# Fitting a minibinder to an Rrf2 family regulator

The surface this binder covered was largely hydrophobic: a patch formed by several helices, nearby loops and the start of the protein chain, dotted with tyrosines and a few charged side chains. It belonged to an Rrf2 family transcriptional regulator from Coriobacteriia.

Target sequence: MRISTKGLYAVRLMIYLTTKGQAEPVSLKEISETQCISKKYLEQITPSLTGAKLLKSTRGASGGYKLARPADKISIYDILDATEGSLSPVGALDDGDLEWTPASPFLEGSMWRGLDSLIREYLSGITLQKIVDDESPVAADSYAI

Starting minibinder, with 63 residues and two helices: SNFSGFSDEEADEELDWFFADLSDNVNAFKKENNPYDIGVDLFERIESMLRKALKEFIKKLSN

A model of the two together, with the target as the first chain:
């Protein structure tokens, strides 16, 4: 499965924007400083996210970035698909030596298509809102005692 | 091929190969980031949960 560091940083960026809410765009400088991602690398990531309509850019003195959709409508699958191009195990395995052949189409093809479906289903079930809700350990932990 | 022969160890070996690039990239990400970072914890959990789910799926196909 191909998830590059670009994909990992993209998810980190989108989680941060989720925690900031939607009232104001967040500047590239603020994202760079708080998330420890270079501005140059952010400029490599953000076009993929804006092109997939996951991120919205705003120009001007109060410009920056905000989520293009509600956080409960953006999944980890959406973000990684935008940055990696394909998350299919068949695509990741077709880099040269793992091409599906007619000689064994039912066993290996069925297995890899099933894995692709499971990966897509699992990652699509993890929304930015769910991550942020789970990420509040103080609110989640502190009252059980 | 003998599809029904997958043990836990054999499934883990196939999944180690499948996740090799992700594991390397997660480790590189951890080296570049604060260990208390939300993203580090998230990606470790994603890999663990995906591995568990895919292992169960592979074992179902072998039965």
């Amino acid at each position: 499965m191909r998830i590059s560091t670009k994909g990992l940083y993209a998810v980190r960026l989108m989680i941060y924007l989720t925690t900031k809410g939607q009232a104001e765009p967040v500047s590239l400088k603020e994202i760079s400083e708080t998330q420890c991602i270079s501005k140059k690398y952010l400029e490599q990531i953000t076009p993929s996210l804006t092109g997939a309509k996951l991120l919205k850019s705003t120009r001007g003195a109060s410009g920056g970035y905000k989520l293009a959709r509600p956080a409960d409508k953006i999944s980890i699958y959406d973000i990684l698909d935008a940055t990696e191009g394909s998350l299919s195990p068949v695509g990741a395995l077709d880099d040269g030596d793992l091409e599906w052949t007619p000689a064994s189409p039912f066993l290996e093809g069925s297995m890899w298509r099933g894995l692709d479906s499971l990966i897509r289903e699992y990652l699509s079930g993890i929304t930015l809102q769910k991550i942020v809700d789970d990420e509040s350990p103080v609110a989640a932990d502190s009252y059980a005692i | 091929s003998n599809f029904s022969g997958f043990s836990d160890e054999e499934a883990d070996e196939e999944l180690d190969w499948f996740f090799a690039d992700l594991s390397d990239n997660v480790n590189a990400f951890k080296k570049e980031n604060n260990p208390y970072d939300i993203g580090v914890d998230l990606f470790e959990r994603i890999e663990s949960m995906l591995r568990k789910a895919l292992k169960e799926f592979i074992k179902k196909l072998s039965n």

All structures and effects here came from computer prediction, and nothing was measured at the bench. Each design was built on and compared with the baseline, the best sequence up to that point. Substitutions were carried forward only when their design became the new baseline.

## Design 1: E14I

E14I, in the binder's first helix, was predicted to enhance affinity and entered the baseline. Glu14 had made no steady contact, whereas isoleucine rested against the target's Ala103, suggesting that this loop suited a nonpolar neighbor. The binder's Phe6 also gained contacts with target Phe106 and Met111.

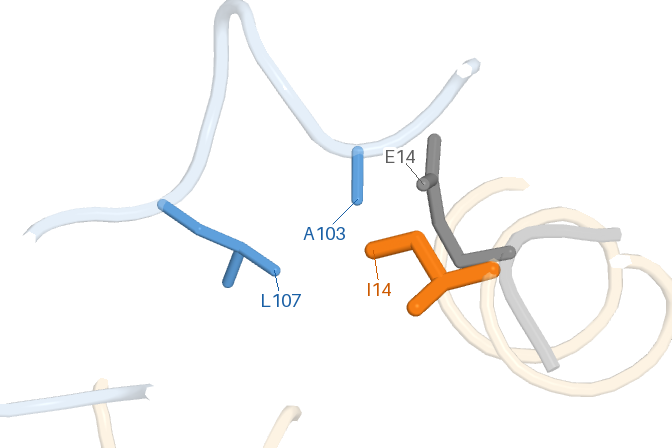
E14I beside target Ala103 and Leu107, with the old side chain gray, the new one orange and target residues blue. The close-ups each come from a single predicted structure, whose polar contacts are dashed; the text counts only contacts that most of the models share.

## Design 2: L22Y

Predicted affinity rose with L22Y, also in the first helix, and the substitution was kept. Leucine had touched only the target's Ile3. Tyrosine lay against both Ile3 and Met1 and formed a backbone hydrogen bond with the latter. Its larger ring probably covered the target's N-terminus more fully.

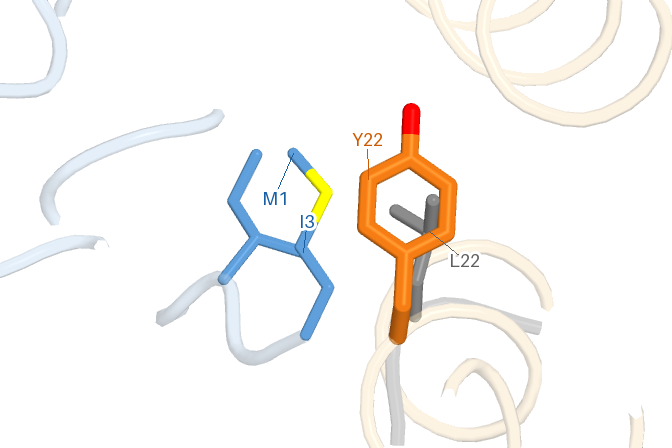
L22Y next to target Met1 and Ile3.

## Design 3: N33F

N33F, at the end of the first helix, was predicted to be harmful and was dropped. Phenylalanine leaned on target Tyr9 and Arg12 but gave up asparagine's hydrogen bond to Arg12. The binder's Phe43 also lost contact with target Ile3 and Leu80, so the cost may not have been purely local.

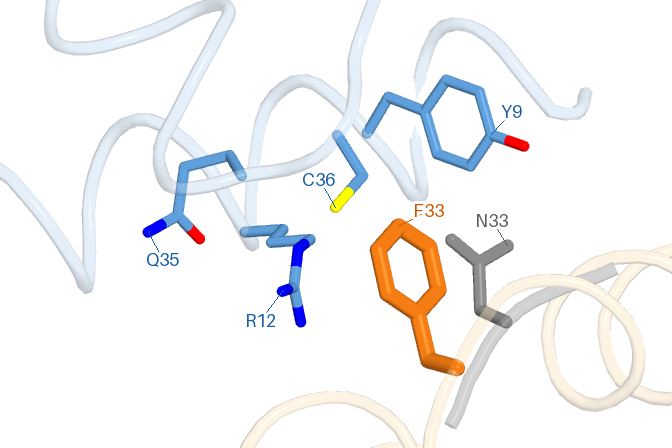
N33F among target Tyr9, Arg12, Gln35 and Cys36.

## Design 4: I14R

With I14R, the design was predicted to bind more weakly, so Ile14 stayed. Arginine left the target's Ala103 to form a salt bridge with Glu108 and touch Met111, while the binder's Phe6 and Trp17 lost contacts. The new charge pair apparently could not repay the lost packing.

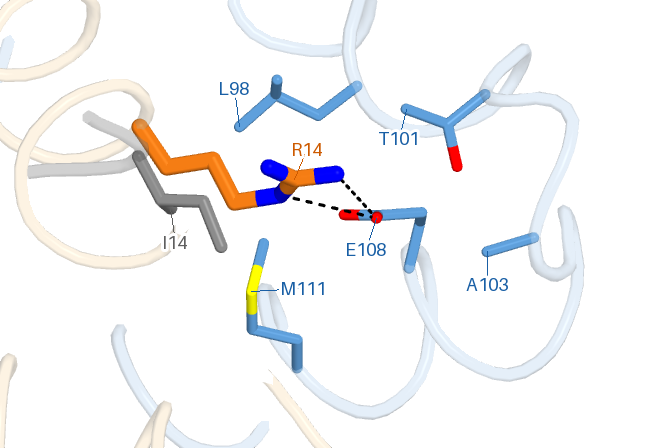
I14R with target Thr101, Ala103, Glu108 and Met111.

## Design 5: I14L and F19V

Together, I14L and F19V were expected to reduce affinity, and neither was kept. Leucine preserved the contact with target Ala103, but the short valine no longer reached target Met1, and the binder's Tyr22 lost Met1 too. Uncovering that methionine was a plausible cause, though neither substitution was tested alone.

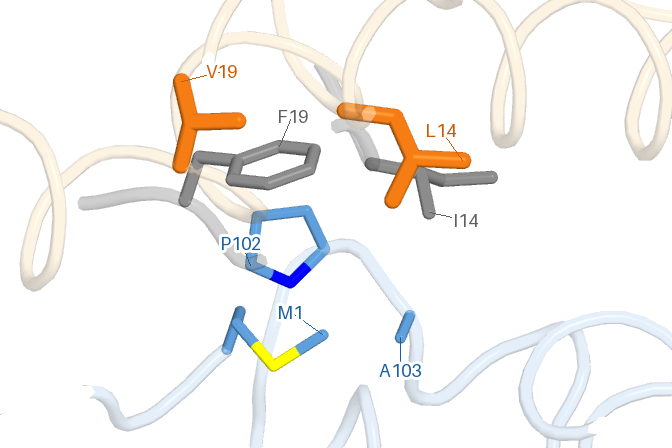
I14L and F19V near target Met1, Pro102 and Ala103.

## Design 6: D21W and F43Y

Predicted affinity fell sharply with D21W and F43Y, leaving the baseline unchanged. Binder Asp21 had formed a salt bridge with target Arg2, and Phe43, in the second helix, had nestled among target Ile3, Leu8, Val11 and Leu80. The variant could not be placed reliably. Losing the charge pair, burying a hydroxyl, or both might have been responsible.

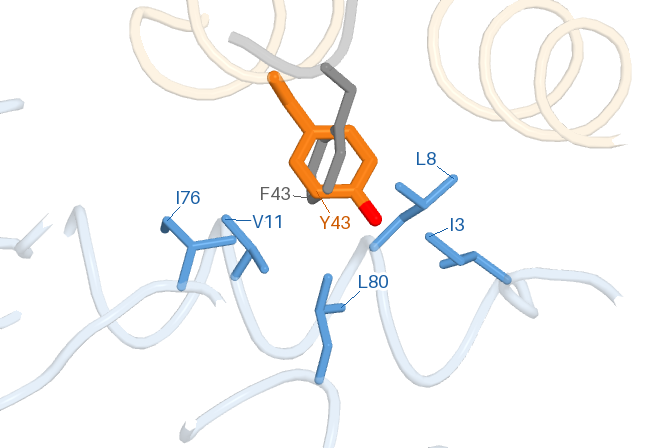
F43Y amid target Ile3, Leu8, Val11, Ile76 and Leu80.

## Design 7: L42Q

L42Q, in the second helix, was predicted to destabilize the complex severely and was discarded. Leucine had sat against target Ile76 and Ile131. No trustworthy arrangement emerged for the variant, but a polar amide probably fitted poorly between side chains that offered it no hydrogen bonds.

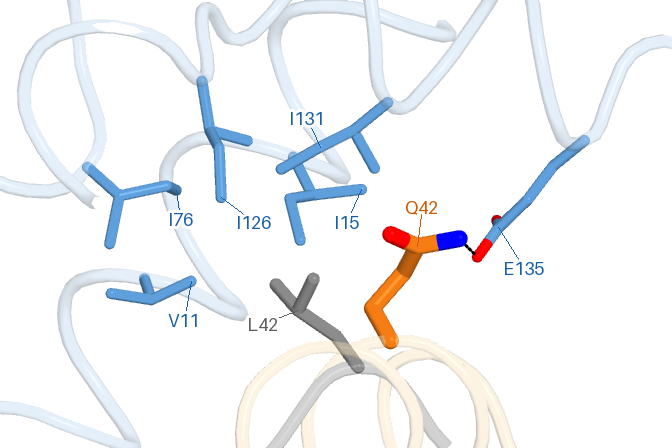
L42Q with target Val11, Ile15, Ile76 and Ile131.

## Design 8: F18K, D37Y and L42K

The combination of F18K, D37Y and L42K was predicted to bind far more weakly and was set aside. Binder Phe18 had touched target Met1, Pro89, Trp112 and Ile119, while Asp37, in the binder's connecting loop, had paired with target Arg12. The variant's position was uncertain, but it put charges at two hydrophobic sites and removed a salt bridge, any of which could have mattered.

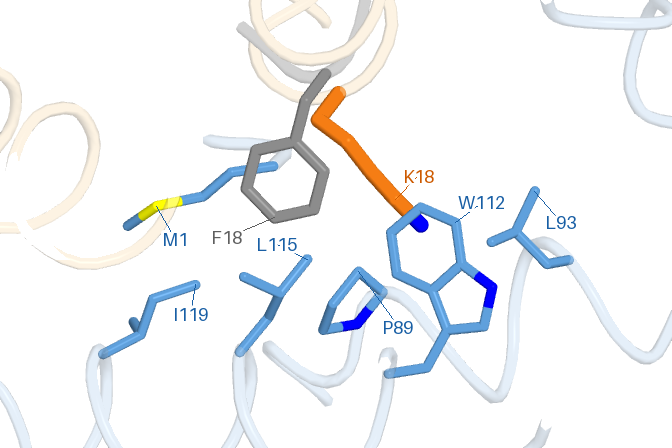
F18K laid onto the earlier design's pose, near target Met1, Pro89, Trp112 and Ile119.

## Design 9: I46M

I46M left predicted affinity about the same, so the second helix kept its isoleucine. Methionine retained the contact with target Leu123 and exchanged Tyr122 and Ile126 for Ile76. One set of nonpolar contacts seemed to stand in for another.

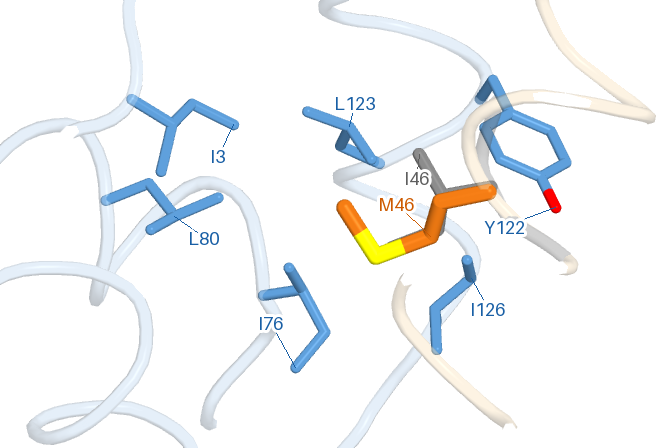
I46M beside target Ile76, Tyr122, Leu123 and Ile126.

## Design 10: N25H and L42K

Pairing N25H with L42K was predicted to be very harmful, and the baseline stood. Binder Asn25 had hydrogen-bonded to the backbone of target Ile3, but the variant gave no dependable structure for comparison. Histidine may have contributed, although every design that replaced the binder's Leu42 with a polar or charged residue fared this badly.

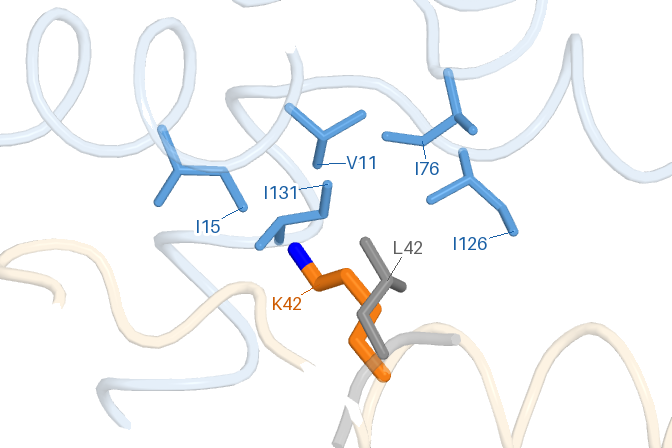
L42K laid onto the earlier design's pose, near target Ile15, Ile76 and Ile131.

## Design 11: M49D

M49D, in the second helix, was predicted to stabilize the complex and joined the baseline. Methionine had simply rested on target Tyr122. Aspartate kept that contact and added a hydrogen bond, probably benefiting from the hydroxyl that lets tyrosine accommodate a polar partner.

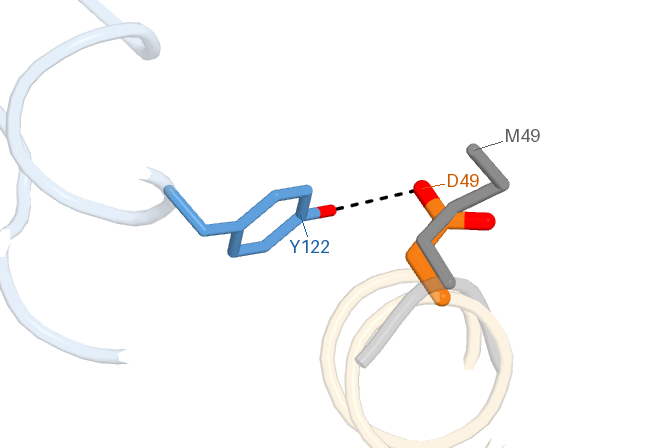
M49D next to target Tyr122.

## Design 12: N33F

On the baseline containing Asp49, N33F was predicted to be harmless, but offered no clear gain and was not kept. Hydrogen bonds to target Tyr9 and Arg12 gave way to ring contacts with both. The binder's Phe43 had already lost the contacts it surrendered in design 3, which might explain the milder result.

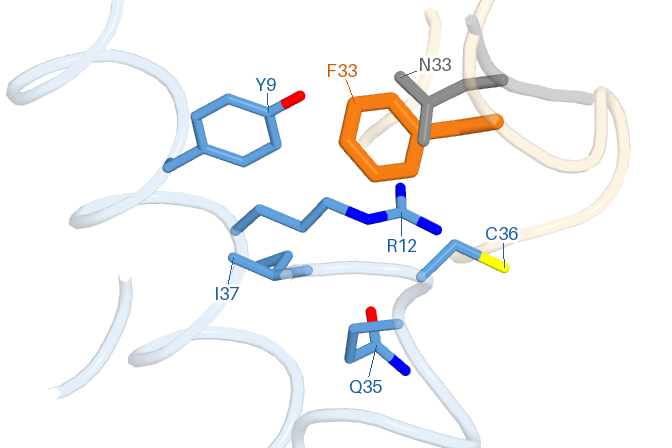
N33F with target Tyr9, Arg12, Gln35, Cys36 and Ile37.

## Design 13: L54I

Predicted affinity held roughly steady with L54I, and Leu54 remained in the second helix. Isoleucine touched target Leu115 and Ile119 as before but lost Leu118. The binder's Ala53 picked up that contact, perhaps compensating.

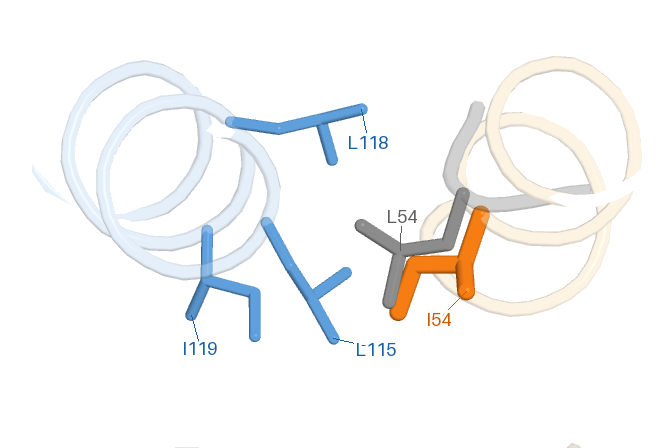
L54I against target Leu115, Leu118 and Ile119.

## Design 14: F29V, I38N and L50M

F29V, I38N and L50M were jointly expected to reduce affinity and were left behind. Binder Val29 still reached target Leu8 and Tyr9, and Met50 kept leucine's partners. Binder Asn38, however, only grazed target Glu135, where isoleucine had also covered Ile15 and Ile131. The salt bridge from binder Asp37 to target Arg12 vanished too. These losses probably hurt, but no single substitution could be blamed.

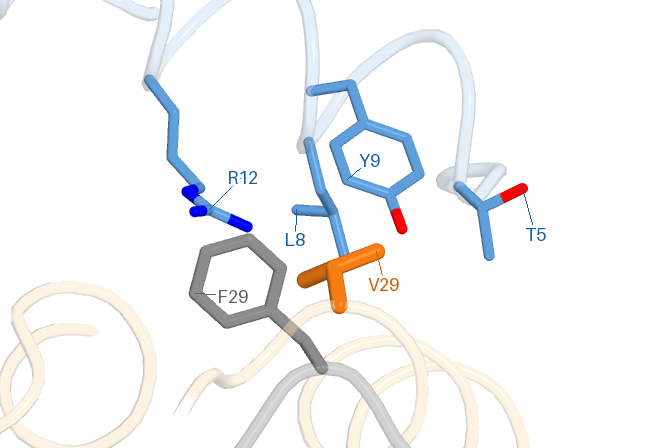
F29V near target Thr5, Leu8, Tyr9 and Arg12.

## Design 15: A53I and I58L

With A53I and I58L in the second helix, the design was predicted to bind more tightly and became the baseline. The old residues had only brushed the target. Now binder Ile53 met target Leu118 and Tyr122, while binder Leu58 met target Met111 and Leu115. Fuller coverage of this hydrophobic helix face likely helped, though each substitution's share was unknown.

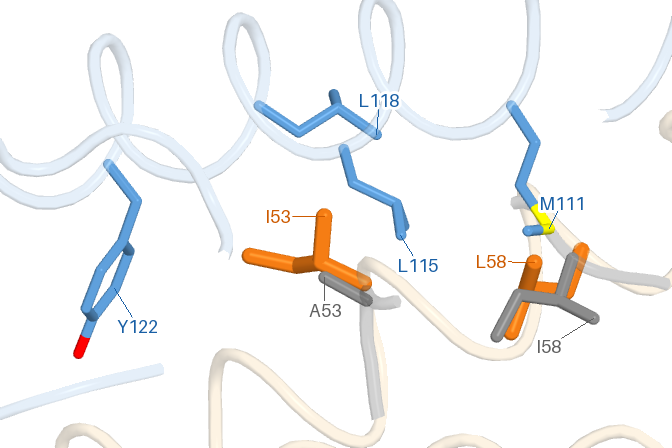
A53I and I58L along target Met111, Leu115, Leu118 and Tyr122.

## Design 16: W17H and L54V

W17H with L54V was predicted to destabilize the complex, so neither went forward. Trp17, in the binder's first helix, had lain against target Leu93 and Trp112, whereas histidine found no lasting partner. Valine kept target Leu115 but lost Leu118 and Ile119. Both smaller side chains plausibly left nonpolar surface uncovered.

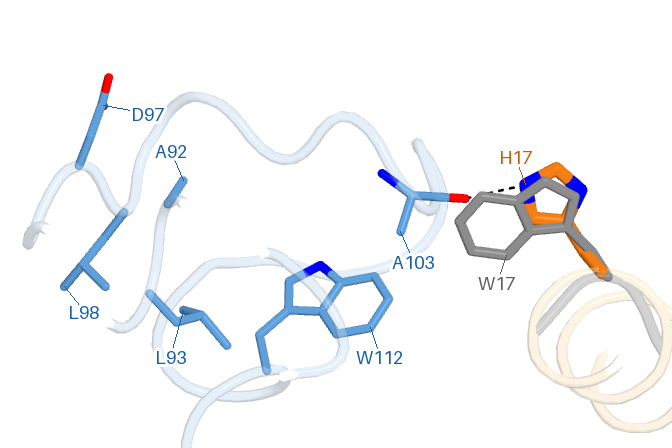
W17H near target Leu93, Leu98, Ala103 and Trp112.

## Design 17: N33F, N34G and G39T

Predicted affinity rose when N33F, N34G and G39T were combined around the binder's connecting loop, and all three entered the baseline. Phenylalanine again lay against target Tyr9 and Arg12, and binder Glu32 gained a hydrogen bond to that tyrosine. Threonine reached target Val11, where glycine had merely skimmed Ile15. Binder Gly34 made no steady contact but may have eased the turn. Since N33F alone had not helped, the gain probably depended on one or both companions.

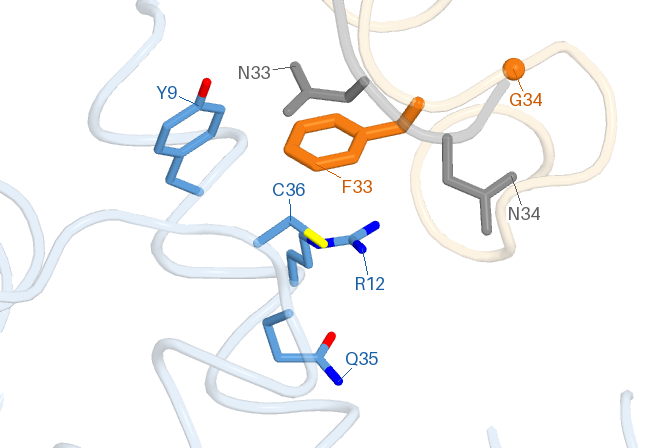
N33F and N34G beside target Tyr9, Arg12, Gln35 and Cys36.

## Design 18: F18I

F18I was predicted to be about neutral, and the baseline retained Phe18. Isoleucine preserved the backbone hydrogen bond to target Met1 and the contacts with Pro89 and Trp112, but lost packing against Met1 and Ile119. A smaller hydrophobic residue appeared sufficient here.

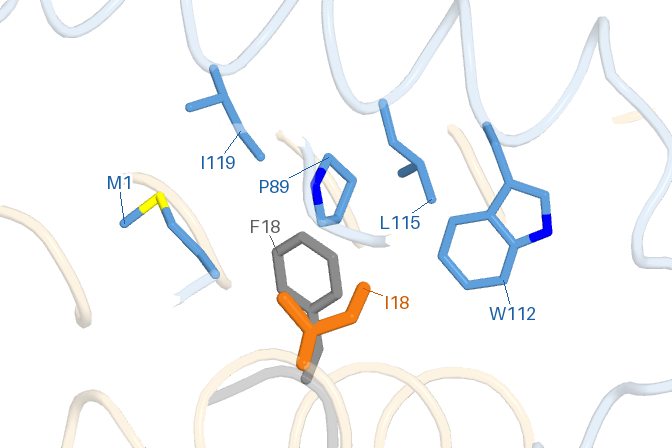
F18I among target Met1, Pro89, Trp112, Leu115 and Ile119.

## Design 19: A20S and L61K

A20S and L61K made little difference to predicted affinity and were not adopted. Binder position 20 had no steady contact either way. Lysine, in the binder's tail, lost leucine's contact with target Met111, suggesting that this peripheral contact mattered little.

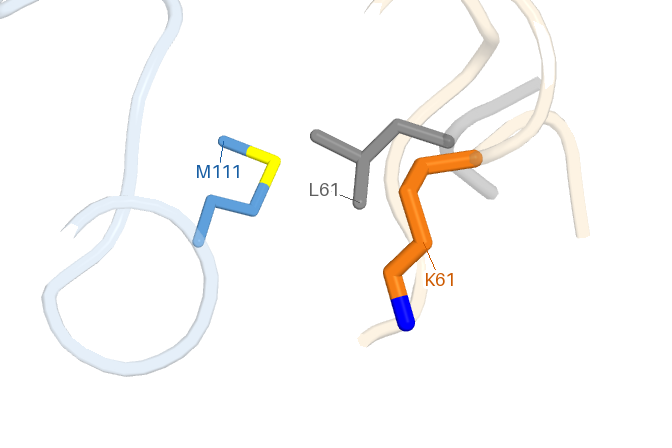
L61K next to target Met111.

## The best design

Design 17 was the best overall and was predicted to bind far more tightly than the start. It carried E14I, L22Y, N33F, N34G, G39T, M49D, A53I and I58L.

Its sequence: SNFSGFSDEEADEILDWFFADYSDNVNAFKKEFGPYDITVDLFERIESDLRKILKEFLKKLSN

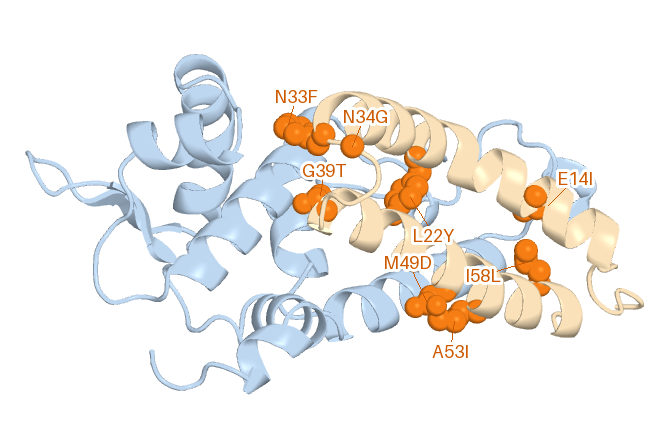
The whole final complex, with the target pale blue, the binder pale orange and side chains that differ from the start as orange spheres.

## What this target wants from a binder

The predictions favored broad hydrophobic coverage from both binder helices. On the first, that meant isoleucine at position 14 against target Ala103, tyrosine at 22 over target Met1 and Ile3, and phenylalanine or isoleucine at 18. Large rings at 17, 19 and 29 also seemed preferred, though these were changed only in combinations.

On the second helix, the clearest preference was for Leu42 against target Ile76 and Ile131, with binder Ile38 and Phe43 extending that nonpolar patch. Bulky aliphatic residues at 53, 54 and 58 suited the target helix bearing Leu115 and Leu118, and conservative swaps were tolerated at 46 and 54.

Polar residues were favored where they had a partner, most clearly binder Asp49 with target Tyr122. The best design also paired its Asp37 and Arg45 with target Arg12 and Glu135, respectively. Phenylalanine at binder position 33 was favored only alongside Gly34 and Thr39. The predictions argued against a polar residue at 42, against shrinking several hydrophobic contacts at once, and against trading the packing at 14 for a salt bridge.